A tryptophan on a helix sat in the middle of this binding site, with a glutamate two turns to one side and an arginine one turn to the other. The target was anaerobic ribonucleoside-triphosphate reductase-activating protein, and the binder was a nanobody.

Target sequence: MNYDRIYPCDFVNGPGCRVVLFVTGCLHKCEGCYNRSTWNARNGQLFTMNTVKELASHLSKSYIQGLTLTGGDPLYPQNREEISNLVSWVKARFPEKDIWLWTGYKFEDIKQLEMLKYVDVIIDGKYEKNLPTKKLWRGSDNQRLWSNTDGVWKHD

Starting nanobody: EVQLVESGGGLVQPGGSLRLSCAASGFTFSKALMSWVRQAPGKGLEWIGEIYLERYIFYNPSLKSLVTISRDNSKNTLYLQMNSLRAEDTATYYCTATVVRPDGRLQRLIYWGQGTTVTVSS

The predicted pose of the binder on its target:
Amino acid sequence: MNYDRIYPCDFVNGPGCRVVLFVTGCLHKCEGCYNRSTWNARNGQLFTMNTVKELASHLSKSYIQGLTLTGGDPLYPQNREEISNLVSWVKARFPEKDIWLWTGYKFEDIKQLEMLKYVDVIIDGKYEKNLPTKKLWRGSDNQRLWSNTDGVWKHD
Amino acid sequence: EVQLVESGGGLVQPGGSLRLSCAASGFTFSKALMSWVRQAPGKGLEWIGEIYLERYIFYNPSLKSLVTISRDNSKNTLYLQMNSLRAEDTATYYCTATVVRPDGRLQRLIYWGQGTTVTVSS
Repeated sequence: MNYDRIYPCDFVNGPGCRVVLFVTGCLHKCEGCYNRSTWNARNGQLFTMNTVKELASHLSKSYIQGLTLTGGDPLYPQNREEISNLVSWVKARFPEKDIWLWTGYKFEDIKQLEMLKYVDVIIDGKYEKNLPTKKLWRGSDNQRLWSNTDGVWKHD
Repeated sequence: EVQLVESGGGLVQPGGSLRLSCAASGFTFSKALMSWVRQAPGKGLEWIGEIYLERYIFYNPSLKSLVTISRDNSKNTLYLQMNSLRAEDTATYYCTATVVRPDGRLQRLIYWGQGTTVTVSS
């Protein structure tokens, strides 16, 4: 898996102060996408043990609420194994930190993925520049906010 | 029925090496976050390091050059290799396991072994 960058404390990609991992790799190729540099899975840097050490260092700070997974698509098939390992590790190591994930897939098409049991919030759906929105955390009005409460997923 | 049993402790001379083992049962070992912790006589707990999925390995920076953590999932066994031992490495060494059970509500469970004693003395 490759990634574009890590933000050690971000306020724009979810609630509170968050560590944000921008992965690369996306098949959606949304028109007007804010993250065009992340579409090619070979772009950015290789995700390694040093990347995990960096994430651990940032996530250990008491002022960090959680981890945000975004960029291209964290659920791009090539990314799924490493994202699954990462989210399960975060829950084991940092049980008080939440995990937010943006994906261009619809929830109904990905709900079977075992890794979602470790994720707290999913913003699903392809970005559509022609569907402007005032809804928080969404780039376009077609996108939904899914919340996981004790293994039960509901959207607004 | 979760068990963590440390072994391989004992008396060792300064400058010597020792490998500790932790035999695990009663949980899915390969999915557990495994760690080593030590307690010197009269002192608090000191975290040595941890390992997850054979690839996520973290060490206490002050011990990084002296220790190596590994696991063998086929034997359900965690290892601690210690080199260039000094008198200050005299402690009880504990194996721990952190298990997350995603059966509806996420449950984080932490298990401790009874410890094995290492004494570094001439």

Nothing was measured in a lab: the structures were predicted, and each effect was judged by how the model scored the interface. Numbering runs sequentially along each chain, without an antibody scheme.

At the start, the nanobody's CDR2 gathered Y52, Y56 and F58 around that tryptophan, W89, while E50 and R55 formed salt bridges with target R93 and E82, respectively. CDR3 covered the neighbouring surface around target A92, P95 and Y118. Each mutant was made from the best nanobody so far, called the parent.

R105P, in CDR3, was favored by the calculation and became the parent. The arginine had rested against D150 in a target loop, and the proline did the same, so the contacts don't explain the gain. Proline restricts the backbone, and it may have steadied this part of CDR3.

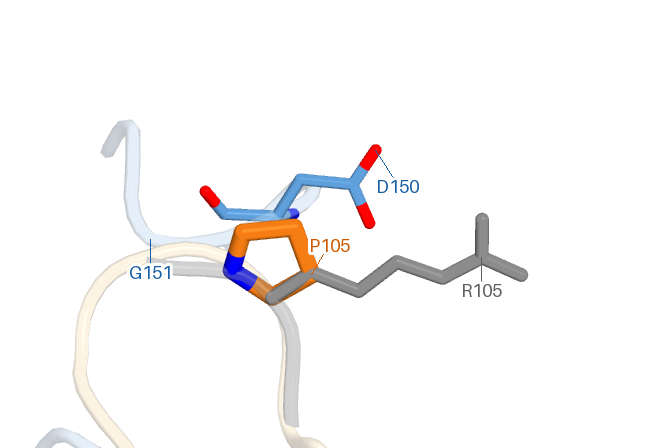
R105P beside target D150 and G151, with the old side chain in gray, the new one in orange and target residues in blue. These views use one predicted model apiece and draw its polar contacts as dashes; the text counts only contacts that most of the models share.

P102E was predicted to be harmful and was dropped. The proline had lain against target K117 and Y118. Glutamate kept both contacts, adding a salt bridge to K117 and a hydrogen bond to Y118, but binder V100 lost touch with Y118. Exposed polar bonds compete with water, and these may not have repaid a disturbance in the loop's packing.

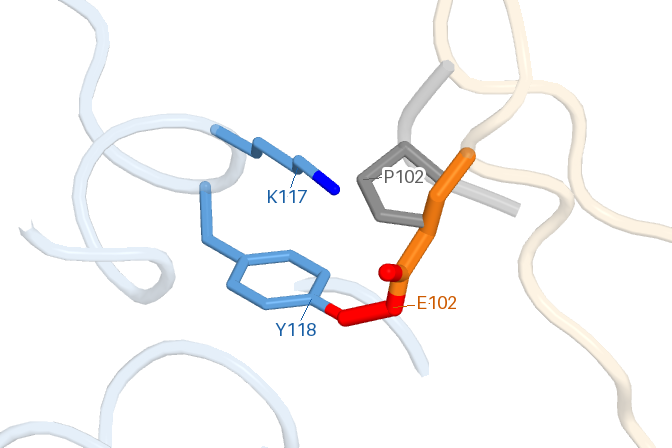
P102E next to target K117 and Y118.

With V100W/P102E, the modelled interaction got much weaker. In the parent, V100 fitted against target A92 and Y118, close to where P102 met K117 and Y118. The mutant could not be placed reliably. Since P102E alone had cost less, the tryptophan probably added to the damage, perhaps by being too bulky for the valine's space.

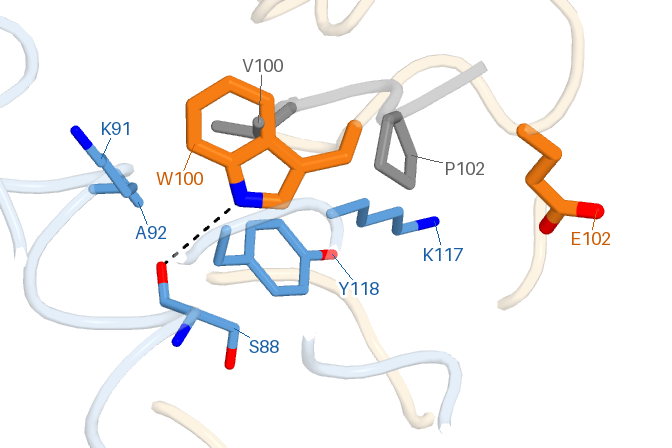
V100W/P102E among target S88, K91, A92, K117 and Y118.

R108S was strongly disfavored by the calculation. This CDR3 arginine had donated a hydrogen bond to the backbone of target A92 and leaned on P95, just beyond the helix. With serine, the model found no convincing arrangement for the complex. So short a side chain probably could supply neither the reach for the hydrogen bond nor the carbon surface to cover a proline ring.

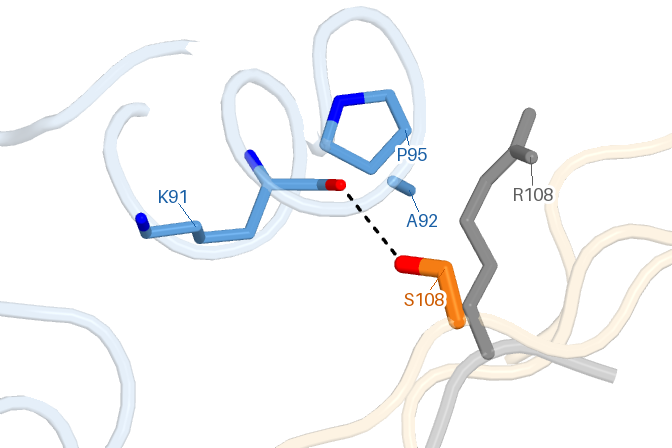
R108S near target K91, A92 and P95.

The CDR2 pair E50D/Y56H was far inferior by the score. Binder E50 had paired with target R93, while Y56 lay among target V52, N85, L86 and W89 and hydrogen-bonded to E82. The mutant's placement was too uncertain to read new contacts. Aspartate keeps the charge with less reach, and histidine offers a smaller, more polar ring, so either could have been responsible.

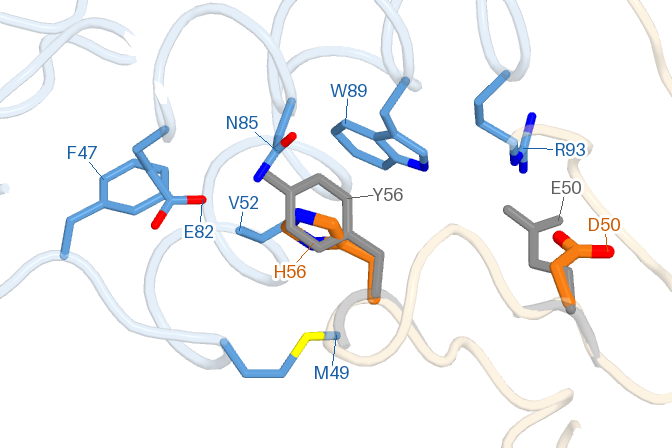
E50D/Y56H laid onto the parent's pose, with target residues including E82, W89 and R93.

L106F/R108N was predicted to be very harmful. The leucine had nestled against target K91 and Y118, and the arginine had spanned A92 and P95. No dependable binding geometry emerged for the mutant. Asparagine may have been too short, as serine seemed to be, and the rigid phenyl ring may have fitted poorly, but their effects could not be separated.

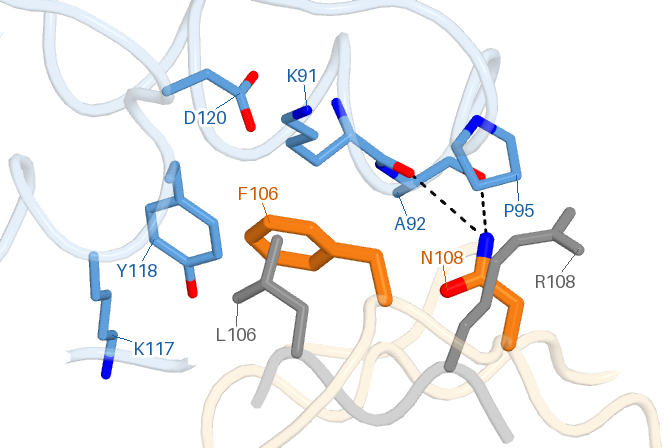
L106F/R108N with target residues including K91, A92, P95 and Y118.

Y52S/D103I made the modelled interaction much weaker, leaving the nanobody's position unresolved. Binder Y52 had covered target S88 and W89 and hydrogen-bonded to S88, whereas D103 had no lasting partner. Serine retains a hydroxyl but lacks the ring that carries it out to the helix. That made Y52S the likelier cause, although it was not tested alone.

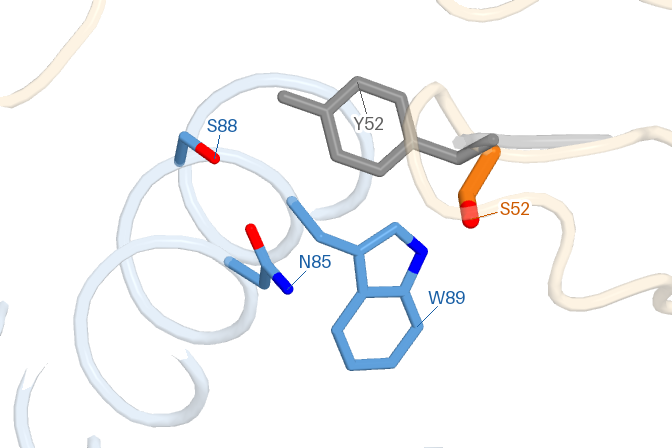
Y52S laid onto the parent's pose, beside target N85, S88 and W89.

The calculation strongly disfavored V100S. Valine had given target A92 and Y118 a compact nonpolar partner, and the serine mutant had no trustworthy fit to the target. A smaller, polar side chain probably covered that patch poorly while bringing a hydroxyl that is costly to take out of water.

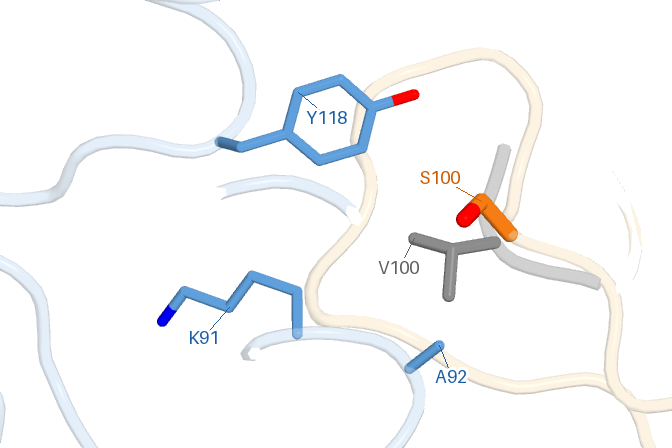
V100S laid onto the parent's pose, near target K91, A92 and Y118.

E54A/T98V was superior by the score, and both mutations were carried forward. Binder position 54 made no consistent target contact as either residue. T98 had only grazed target A92, whereas V98 settled against it, and elsewhere binder F58 lost contact with target M49. Replacing a hydroxyl with a methyl plausibly suited the nonpolar alanine, though removing the charge at position 54 may also have helped.

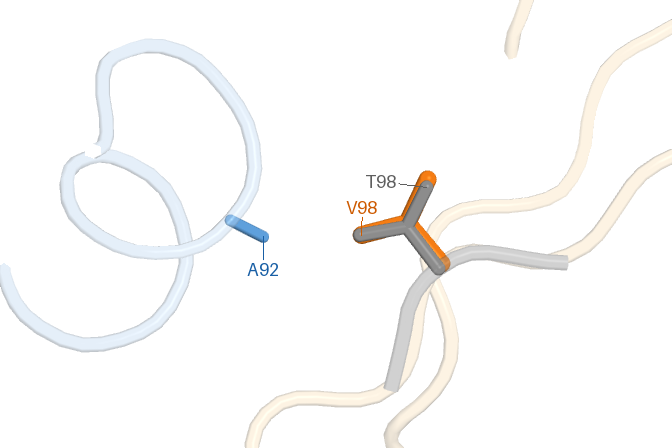
T98V beside target A92.

V100T was far inferior to this new parent by the score. The valine's packing against target A92 and Y118 gave way to a complex the model could not settle. Threonine has almost the same size and branching as valine, which made the comparison informative. Together with V100S, it suggested that this position needed nonpolar character as well as a suitable shape.

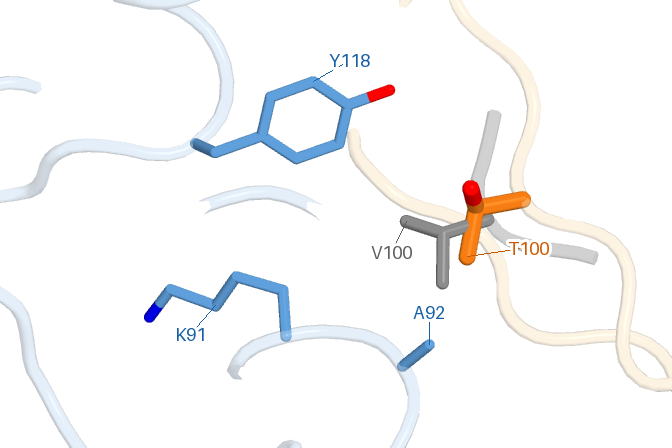
V100T with target K91, A92 and Y118.

For Y56L/L106Y, the modelled interaction weakened sharply, and no credible docking remained. Besides packing around target W89, the parent's Y56 had hydrogen-bonded to E82 and the backbone of L86, which a leucine side chain cannot do. Tyrosine at binder position 106 may also have crowded target K91 and Y118, where leucine had fitted. Either change could account for the loss.

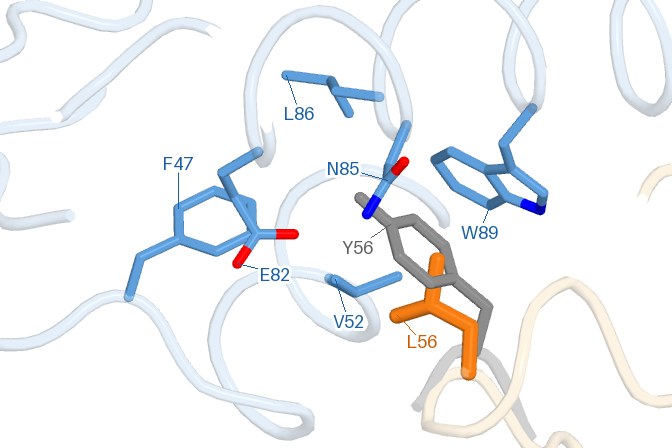
Y56L laid onto the parent's pose, among target residues including E82, N85, L86 and W89.

F58D/D103N was predicted to be helpful, and this mutant became the parent. Binder F58 had touched target V52, K53, A56 and W89, yet D58 merely brushed K53. Position 103 had no stable contact before or after. The contacts offer no explanation for the gain. An acid near the target lysine might have been favorable, or the asparagine might have helped CDR3 indirectly.

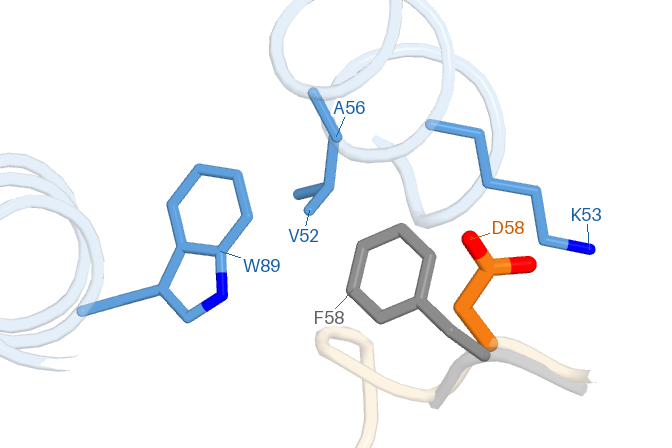
F58D beside target V52, K53, A56 and W89.

R55G/R108Q was heavily disfavored by the calculation. In this parent, R55 stretched along target F47, T48 and M49, hydrogen-bonding to the F47 backbone and forming a salt bridge with E82. Glycine has no side chain to do that work, and glutamine may have fallen short of R108's hold on target A92 and P95. With both arginines changed and the mutant's orientation uncertain, the loss could not be assigned to one.

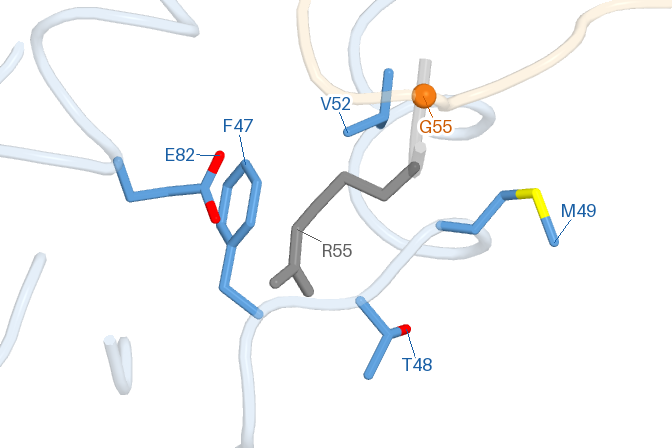
R55G laid onto the parent's pose, with target F47, T48, M49, V52 and E82.

P102W/R108V was inferior by the score, so the parent stayed. Tryptophan kept the proline's contact with target K117 but not Y118. Valine still rested on target P95 but lost the hydrogen bond to A92, and the backbone hydrogen bond between binder G104 and target G151 also disappeared. This setback was milder than those of the other R108 mutants, possibly because valine preserved nonpolar packing on P95, though the second mutation clouded the comparison.

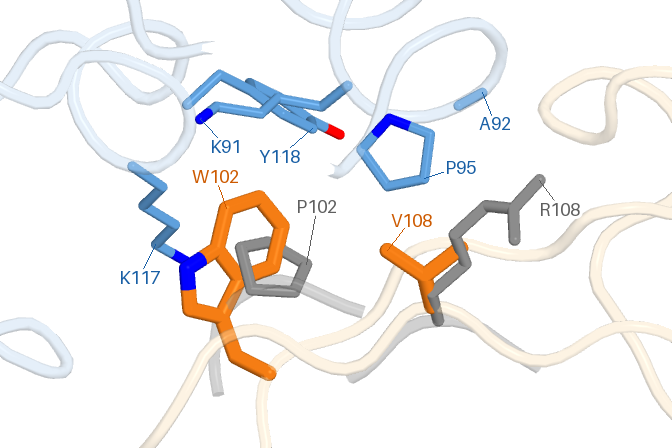
P102W/R108V among target K91, A92, P95, K117 and Y118.

E50Q/Y56R was predicted to do great harm, and its complex was too doubtful to interpret. Glutamine removed the charge that E50 had offered target R93. Arginine put a flexible, charged chain where Y56's ring had met target V52, L86 and W89. As with E50D/Y56H, the result suggested that at least one of the two original side chains mattered, without showing which.

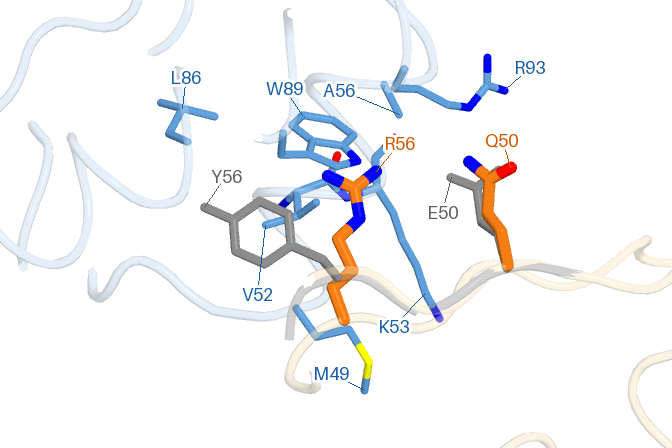
E50Q/Y56R laid onto the parent's pose, with target residues including V52, L86, W89 and R93.

G104R/L106K left the modelled interaction far weaker. The glycine's backbone bond to target G151 was lost, and R104 only skimmed D150. K106 gave up the leucine's packing on target K91 and Y118 for a glancing touch on P95. The interface shifted more widely too: binder N103 met target K117 and G151, P105 met K91, and R55 lost its packing on F47, M49 and E82. The loop may have needed glycine's backbone freedom, leucine's nonpolar surface, or both.

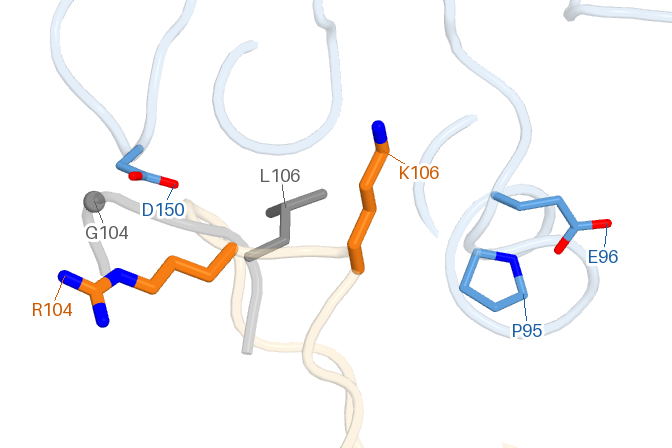
G104R/L106K with the parent laid onto the new pose, near target P95, E96 and D150.

The best design overall was the parent carrying E54A/F58D/T98V/D103N/R105P. It was far superior to the start by the score, and its interface was predicted with moderate confidence.

Final nanobody: EVQLVESGGGLVQPGGSLRLSCAASGFTFSKALMSWVRQAPGKGLEWIGEIYLARYIDYNPSLKSLVTISRDNSKNTLYLQMNSLRAEDTATYYCTAVVVRPNGPLQRLIYWGQGTTVTVSS

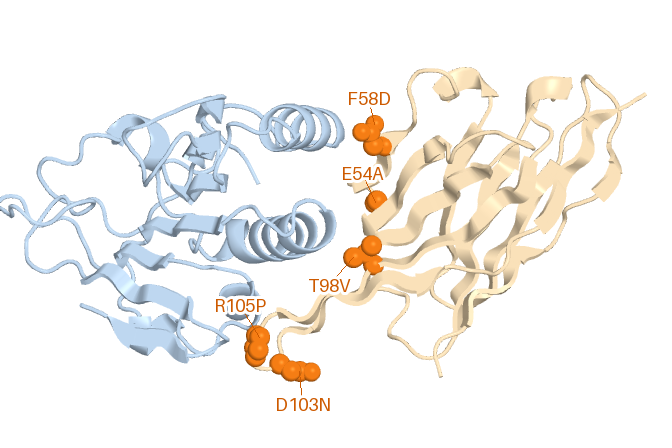
The final complex, with the target in pale blue, the nanobody in pale orange and the side chains that differ from the start as orange spheres.

Against this target, the predictions favored a binder that covered the W89 helix with aromatic rings and matched the charges on either side. In CDR2, that meant Y52 and Y56 for combined packing and hydrogen bonding, E50 opposite target R93, and R55 reaching target E82 and the F47 loop. These positions were only changed in double mutants, so their individual importance remains an inference. An aromatic ring at binder position 58 was dispensable, at least alongside D103N.

In CDR3, the clearest predicted preferences were for a compact, nonpolar valine at 100 against target A92 and Y118, and a long arginine at 108 reaching the A92 backbone and P95. Proline was favored at 102 and 105, and the best design also used V98 on target A92, L106 on K91 and Y118, and G104 for a backbone bond to G151. The calculations argued against polarity or great bulk at binder position 100, a short polar residue at 108, and trading away close CDR3 packing for an extra salt bridge.